Editing a minibinder against a Schistosoma UPF0506 protein

The target is a UPF0506 domain-containing protein from Schistosoma.

Target sequence, possibly a single domain of the protein: MINRSCFLILLTLTWYWKLDAFTGRCKPEGENCTKTIFSPCCANSTCQLHGLFKGVCVKCLPEKHLCLSSSECCTKLCSWFRCIMTN

Starting binder sequence: SPMFEFLEEMAEHAREHPAEIAHYMRMFMPRFIEEKRKWDEEERPRASREEREEMERMLRRIARIFERIARRMGSGEMAAEVAAFRAELLA

Co-folded model of the target and the binder:
């Protein structure tokens, strides 16, 4: 059974969740990002880092850019934190 | 090397941004271990002596940078994590 106080608490929690989701929202292509949970790129994009706190969301990482997984790279190959070509 | 430049930047900011740097360190350490394991399995058997020595120099350099970052952070927990990482990386 939900009284008015519980309802208001639930409404503020949903508002807080929306605000939290907004502030923690993934970054679309072209926006500033990091590879951390603090400023991640949305699905189907990845953060191209230009510095520790500097990055831009791109569809895929160019050759020689810092990567953590092969799926991030345009070449689909990540080796020693660099996107590489298949020779 | 973008990897080394990024690691050096982490060292520069370790005192001022310890939580963010710790996050990156914990992301990188397992990946370095995985990359070393793959290299040992796939490349080492056919690597020249020069290539093996170069890999060893690179791994030692990585370990020293992580140790420096942990020292600048002043975190005993991170120092212990880095010590374990170094042992595994150089094994």
């Amino acid at each position: 059974m939900i009284n008015r106080s519980c309802f208001l608490i639930l409404l503020t929690l949903t508002w807080y969740w929306k605000l939290d989701a907004f502030t923690g929202r993934c970054k679309p292509e072209g926006e500033n990002c990091t590879k951390t949970i603090f400023s991640p790129c949305c699905a189907n994009s990845t953060c191209q880092l230009h510095g520790l706190f500097k990055g831009v969301c791109v569809k895929c990482l160019p050759e020689k850019h810092l990567c953590l997984s092969s799926s991030e790279c345009c070449t689909k190959l990540c080796s020693w934190f660099r996107c590489i070509m298949t020779n | 090397s973008p990897m080394f430049e990024f690691l050096e930047e982490m060292a520069e900011h370790a005192r001022e941004h310890p939580a963010e740097i710790a996050h990156y360190m914990r992301m990188f350490m397992p990946r370095f271990i995985e990359e070393k394991r793959k290299w040992d399995e796939e490349e080492r058997p056919r690597a020249s002596r020069e290539e093996r020595e170069e890999m060893e120099r690179m791994l030692r350099r990585i370990a020293r940078i992580f140790e420096r970052i942990a020292r600048r952070m002043g975190s005993g927990e991170m120092a212990a994590e880095v010590a374990a990482f170094r042992a595994e990386l150089l094994a």

Every structure and every effect on binding described here comes from computation, not experiment.

With E54R, the first mutant is predicted to rank alongside the starting design as a binder. The edit reverses a charge on helix 3, but neither the glutamate nor the arginine keeps in contact with the target. Some contacts shift elsewhere, including new hydrogen bonds from binder Y24 to the backbone of target T34 and F53, without any net benefit. The starting design remains the incumbent, the best design so far and the one on which the next mutant is built.

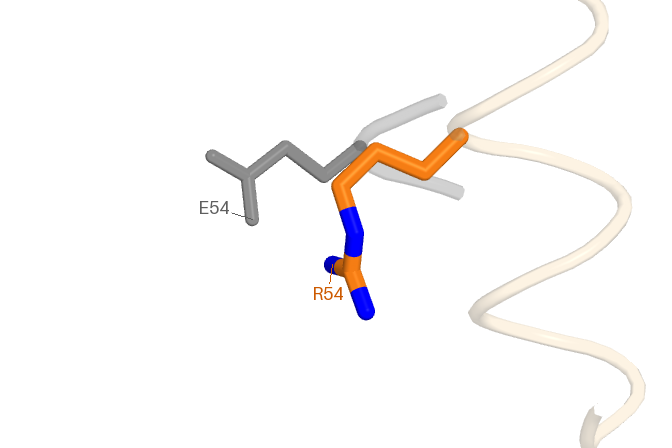
E54R is shown with the old side chain in gray and the new one in orange; target residues, blue in close-ups, are too distant to be drawn here. These views use one predicted model apiece and draw its polar contacts as dashes; some don't hold up in repeat predictions, and the text doesn't count them.

The binder is changed by Y24W, on helix 2, and the prediction is impaired binding. The tyrosine hydrogen bonds to the backbone of target K35 and rests against T36 and L52. Tryptophan lies against target K35 and L49 instead and makes no such bond. Although both side chains are aromatic, the larger indole has no hydroxyl and apparently cannot reproduce the fit of tyrosine.

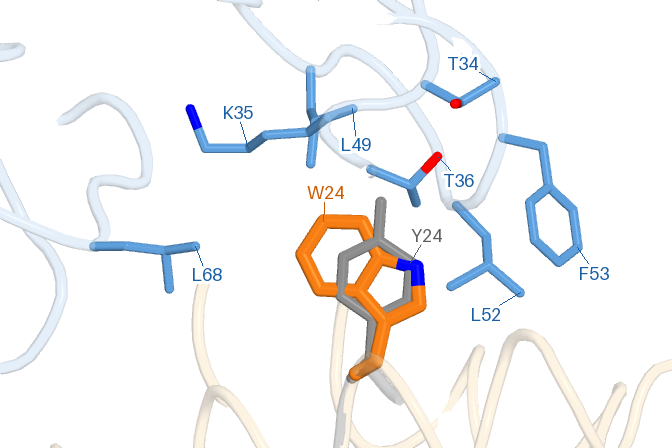
Y24W is shown among target T34, K35, T36, L49, L52, F53 and L68.

F32H, further along helix 2, raises a flag for a large predicted loss of affinity. In the incumbent, the phenylalanine meets two aromatic target residues, W80 and F81. The mutant cannot be placed reliably on the target, so its contacts are unknown. A plausible cost is that histidine brings polar nitrogens to a hydrophobic patch, where they may shed water without finding hydrogen bond partners.

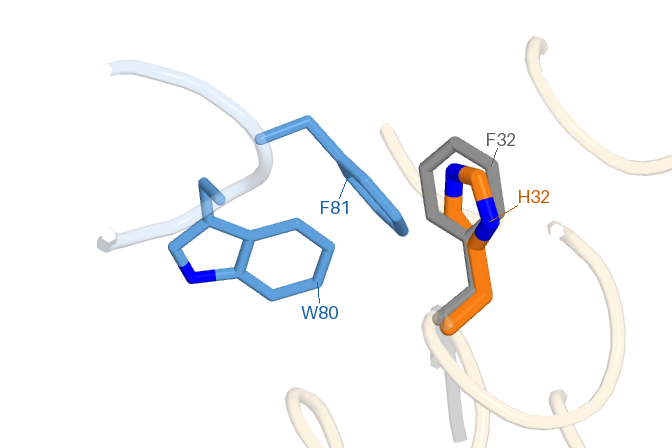
F32H is shown beside target W80 and F81.

With H13L/I21W/Y24T, the mutant is expected to rank far below the incumbent as a binder. H13 on helix 1 and I21 and Y24 on helix 2 all converge on target L52, and once they are replaced no dependable model of the complex emerges. Threonine is probably too short to reach the target backbone as tyrosine does, and tryptophan may crowd its neighbors, but the three effects cannot be separated.

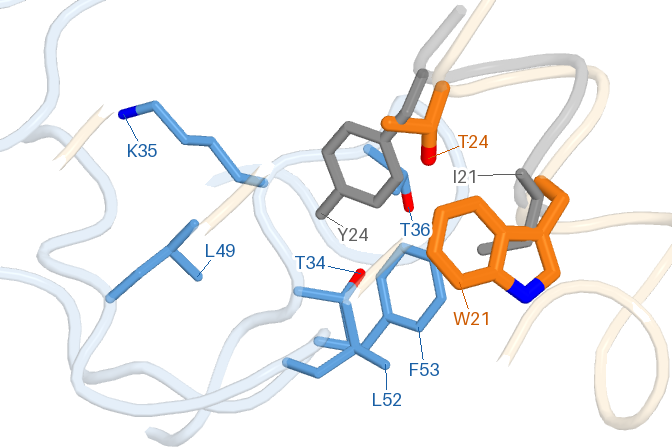
Y24T and I21W are shown with target T34, K35, T36, L49, L52 and F53.

Helix 2 is changed by E20K/F32Y, and weaker binding is expected to follow. Both positions keep their partners: the lysine lies against target F38 and F53, and the tyrosine against target W80 and F81. The contacts therefore do not explain the decline. The reversed charge, the added hydroxyl near a hydrophobic surface, or both could be responsible.

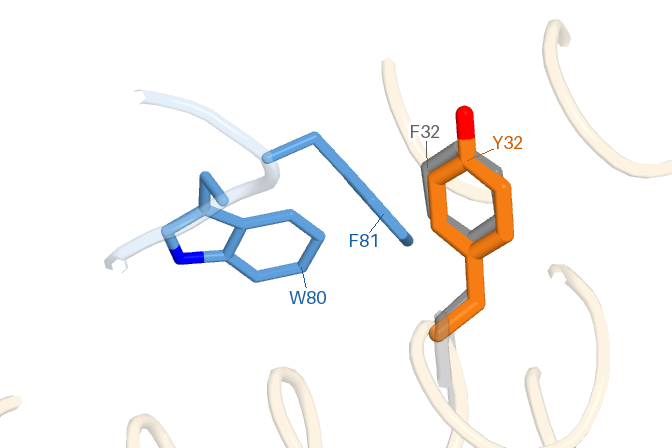
F32Y is shown beside target W80 and F81.

F6V/E9R/H17L, spanning helix 1 and the loop after it, is flagged for a steep fall in predicted affinity. Binder F6 normally covers target L49, G51, L52 and L66, binder E9 hydrogen bonds to the backbone of target L52, and binder H17 leans on target F53. The placement of the mutant is uncertain. Valine offers much less surface than phenylalanine, and the arginine side chain cannot accept a hydrogen bond as glutamate does, so more than one edit could contribute.

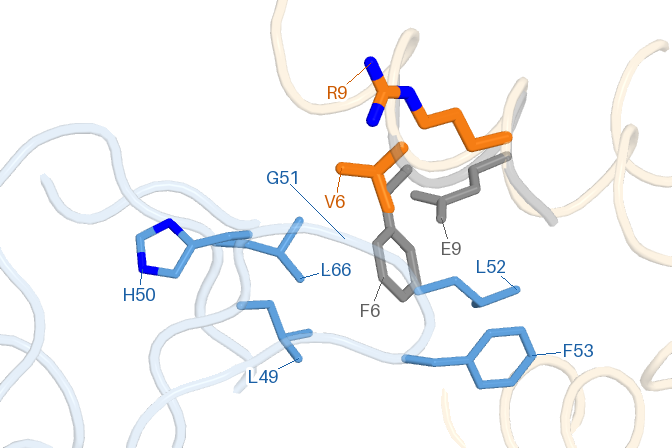
F6V and E9R, laid onto the incumbent's pose, are shown with target L49, H50, G51, L52, F53 and L66.

With M3F, near the start of helix 1, the mutant is predicted to rank below the incumbent as a binder. The new ring keeps methionine's contact with target F81 and also reaches L66, but further along the helix binder E9 loses target G51 and binder H13 loses target F53. The rigid ring may nudge the helix out of place, so that a contact gained locally is paid for elsewhere.

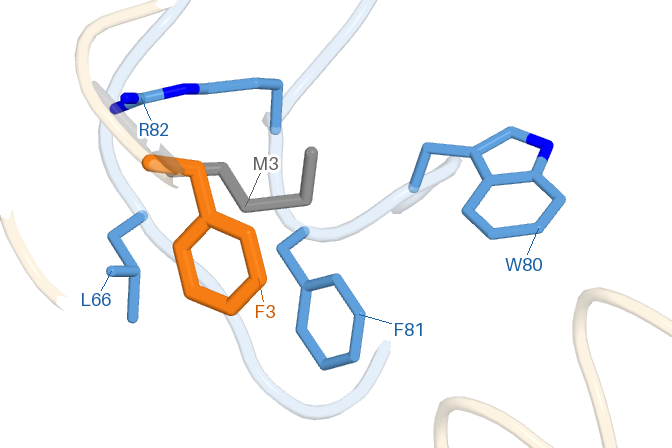
M3F is shown with target L66, W80, F81 and R82.

The binder is changed by F32I, and what follows in the model is enhanced binding. Isoleucine keeps the contact with target F81 and gives up the one with W80. Meanwhile binder P2 gains target L66, and binder E35 loses target S79. Since histidine and a mutant carrying tyrosine both fare worse, the position seems to suit a compact, wholly nonpolar side chain, even opposite aromatic residues. The F32I mutant becomes the incumbent.

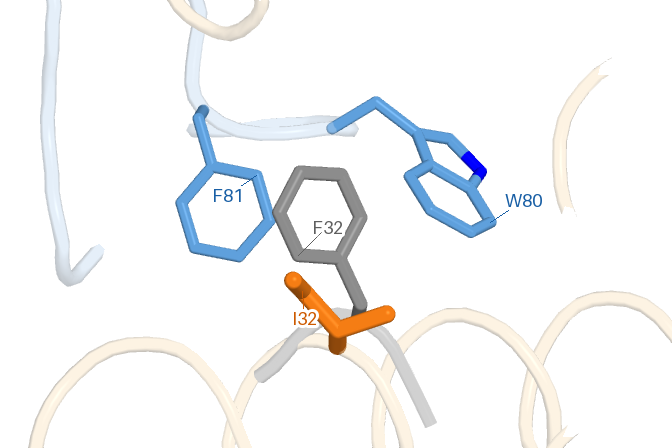
F32I is shown beside target W80 and F81.

E9I/Y24D/M58I, with an edit in each helix, draws a flag for a large loss of modelled affinity. It replaces the binder residues that hydrogen bond to the backbone of target L52 and K35, as well as a methionine that rests on target W80. No trustworthy arrangement of the two chains results. A short, charged aspartate seems a poor substitute for tyrosine next to target L52, although its share of the loss is unknown.

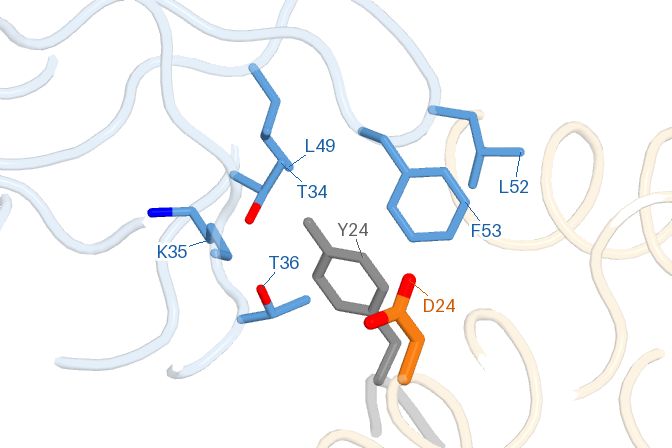
Y24D is shown among target T34, K35, T36, L49, L52 and F53.

With E35L, on helix 2, the mutant is expected to rank below the incumbent as a binder. The glutamate both lies against target W80 and hydrogen bonds to its backbone. Leucine touches target W80 and F81, but its side chain cannot form that bond. The added hydrophobic contact apparently does not repay the loss of a well-placed polar one.

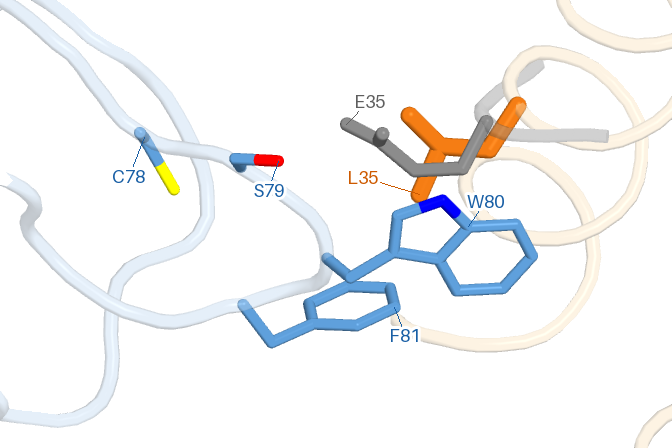
E35L is shown with target C78, S79, W80 and F81.

The binder receives H13G/I21V/H23Q, and predicted binding improves. On helix 2, glutamine keeps histidine's contact with target T36 and forms a hydrogen bond to the backbone of I37, a residue the histidine merely rested against. Binder V21 still meets target L52. On helix 1, glycine only grazes L52 where histidine contacted both it and target F53, and binder E9 also loses its packing against L52. The new hydrogen bond is an attractive explanation, as is reduced crowding, but no mutant isolates either. All three edits join F32I in the new incumbent.

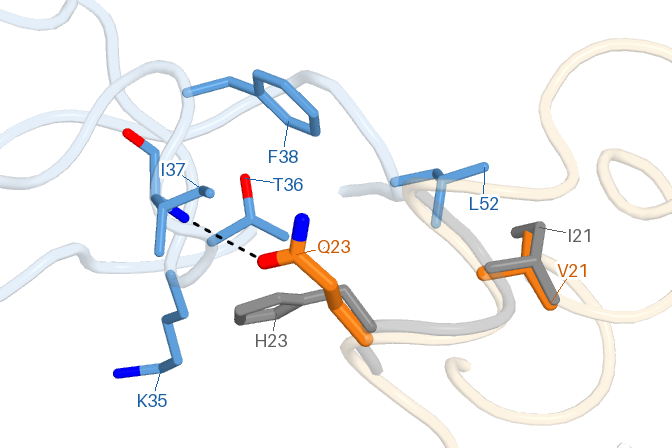
H23Q and I21V are shown with target K35, T36, I37, F38 and L52.

Y24L/R31F, both on helix 2, is flagged for a sharp drop in expected affinity. Binder Y24 and R31 hydrogen bond to the backbone of target K35 and L68, respectively, and each also packs against the surrounding surface. The mutant has no convincing bound position. Neither replacement has a polar group in its side chain, which suggests that hydrophobic bulk alone cannot stand in for this pair.

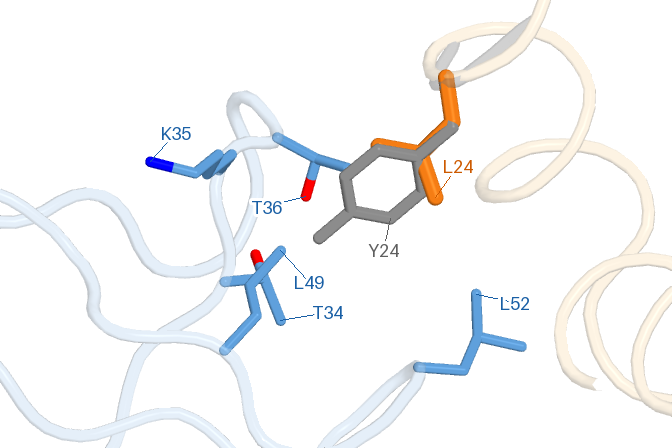
Y24L, laid onto the incumbent's pose, is shown with target T34, K35, T36, L49 and L52.

With E9A/Y24L/K36I, the mutant is predicted to fall far below the incumbent as a binder. Alanine loses the hydrogen bond to the backbone of target L52 and scarcely reaches that residue. Leucine contacts target T36 and F53, giving up tyrosine's bond to K35 and its packing against L49 and L52. On helix 2, binder I36 settles against target W80, which the lysine only brushed. As with E35L, extra packing near W80 does not appear to offset lost backbone bonds.

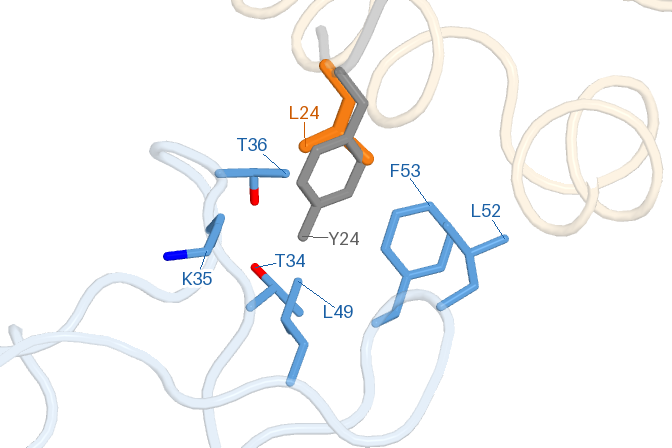
Y24L is shown among target T34, K35, T36, L49, L52 and F53.

The binder is changed by F6L/Q23E/E34M, and the computed result is impaired binding. Leucine retains target L52 and L66 but no longer reaches L49 and G51. Binder E23 preserves the hydrogen bond to target I37, and position 34 on helix 2 has no lasting contact before or after. The smaller footprint at position 6 is the most visible cost, although the two changes in charge may matter too.

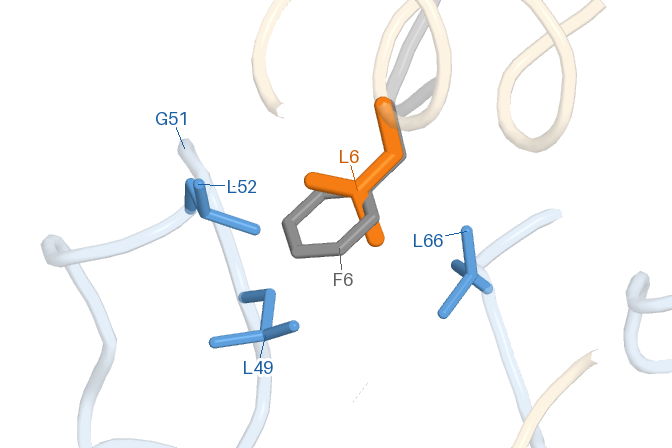
F6L is shown with target L49, G51, L52 and L66.

M3L/E20W/E35T carries a flag for a predicted loss of affinity. Leucine keeps methionine's contact with target F81. Tryptophan lies against target T34, T36 and F53 but lacks glutamate's hydrogen bond to T36, while threonine touches target W80 and F81 without bonding to the W80 backbone. The unedited binder residues E9 and Y24 also lose their original backbone bonds, with Y24 switching to target L52. The disturbed polar network may explain the decline, though it cannot be assigned to one edit.

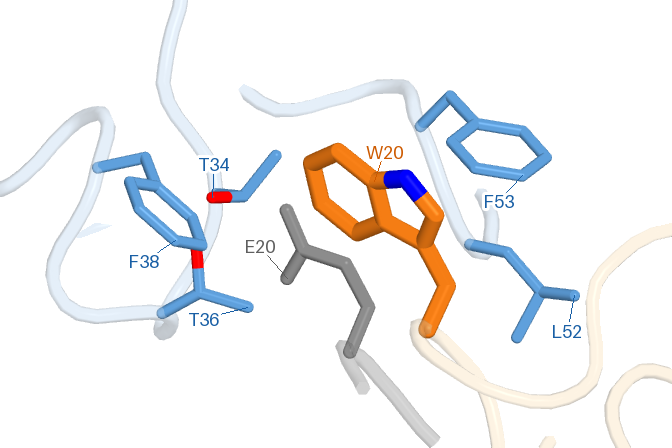
E20W is shown with target T34, T36, F38, L52 and F53.

With E20R alone, the mutant is expected to rank far below the incumbent as a binder. The glutamate hydrogen bonds to target T36 and lies against T36, F38 and F53. Arginine keeps only F53 of these and bonds to the backbone of target L52. Again binder E9 loses its bond to L52, and binder Y24 shifts from target K35 to L52. Together with the mutants carrying lysine or tryptophan here, this suggests that position 20 needs a modestly sized hydrogen bond acceptor.

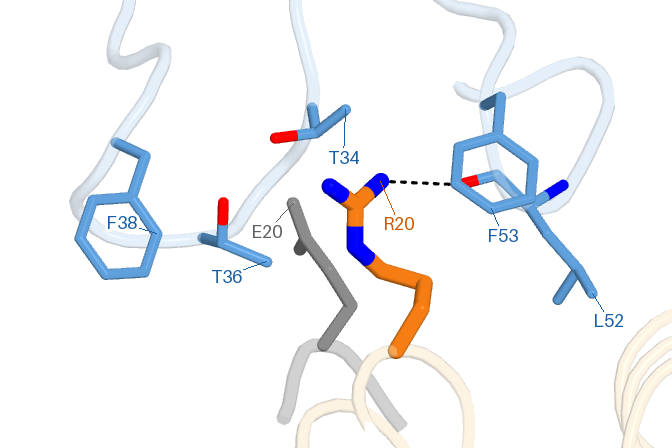
E20R is shown with target T34, T36, F38, L52 and F53.

The binder is changed by A19E/E54R, and stronger binding is predicted. On helix 2, alanine has no lasting contact and its replacement only skims target F38, while position 54 still makes no stable contact. These contacts do not account for the gain. E54R alone is neutral in the starting design, which hints at a role for A19E, but the background now differs and A19E is not tested alone. Both edits pass into the new incumbent.

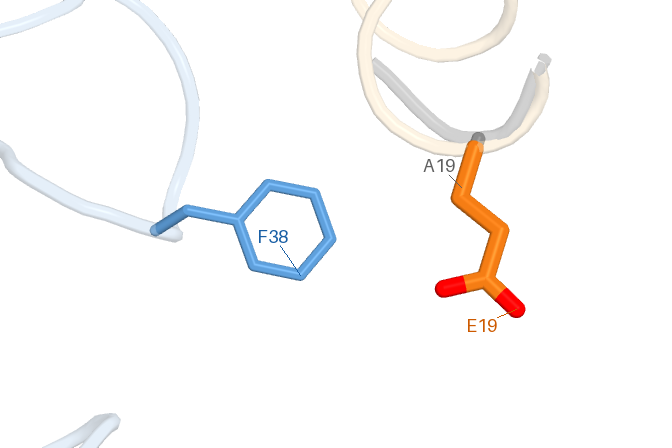
A19E is shown near target F38.

Y24L/M27Q/F28Q, all on helix 2, is flagged for a large loss of computed affinity. Leucine again forfeits the bond to target K35 and makes only glancing contacts. Binder Q27 hardly reaches target L68, whereas methionine lay against both K35 and L68. Binder Q28 keeps target L68 and F81 and gains a bond to the L68 backbone, but loses L66. Bonds from binder E20 to target T34 and from binder Q23 to target I37 also disappear. A new hydrogen bond seems unable to rescue such a broad loss of fit, and the incumbent stands.

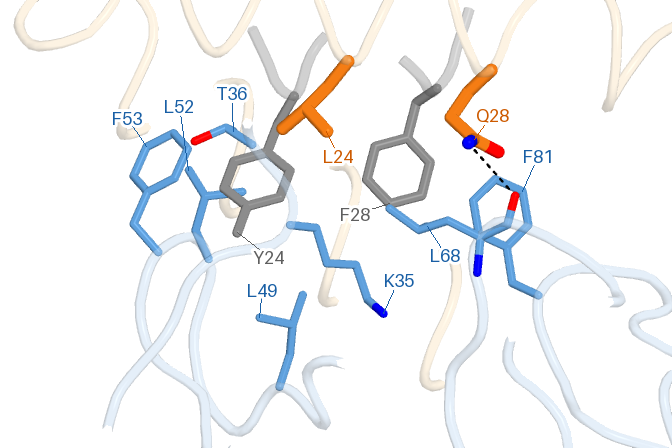
Y24L and F28Q are shown with target K35, T36, L49, L52, F53, L68 and F81.

The best design overall carries H13G/A19E/I21V/H23Q/F32I/E54R. It is predicted to bind far better than the starting design, and its interface is modelled with confidence.

Final binder sequence: SPMFEFLEEMAEGAREHPEEVAQYMRMFMPRIIEEKRKWDEEERPRASREERERMERMLRRIARIFERIARRMGSGEMAAEVAAFRAELLA

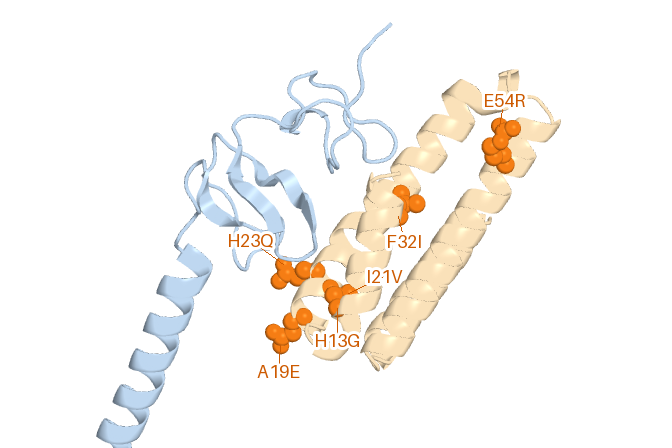
The whole final complex is shown with the target in pale blue, the binder in pale orange and the side chains that differ from the start as orange spheres.

Against this target, the predictions favor a binder that covers hydrophobic residues, mostly in loops, while hydrogen bonding to the backbone of those loops. Helix 2 carries most of the interface. Its favored polar residues are glutamate at 20 for target T34 and T36, glutamine at 23 for the backbone of target I37, tyrosine at 24 for that of K35, arginine at 31 for that of L68, and glutamate at 35 for that of W80. Single edits support the choices at 20, 24 and 35, whereas those at 23 and 31 rest on combined edits.

For packing, the predictions favor methionine at binder position 3 and a compact, nonpolar isoleucine at 32, both against target F81. With less direct evidence, they favor phenylalanine at 6 over target L49, G51, L52 and L66, and methionine at 27 and phenylalanine at 28 around target L68. Binder M55 and M58 on helix 3 remain against target W80. The predictions disfavor replacing binder Y24, since every mutant that does so fares worse. They also weigh against a positive or bulky residue at 20, a polar ring at 32, phenylalanine at 3, and trading a hydrogen bond to the target backbone for more hydrophobic contact.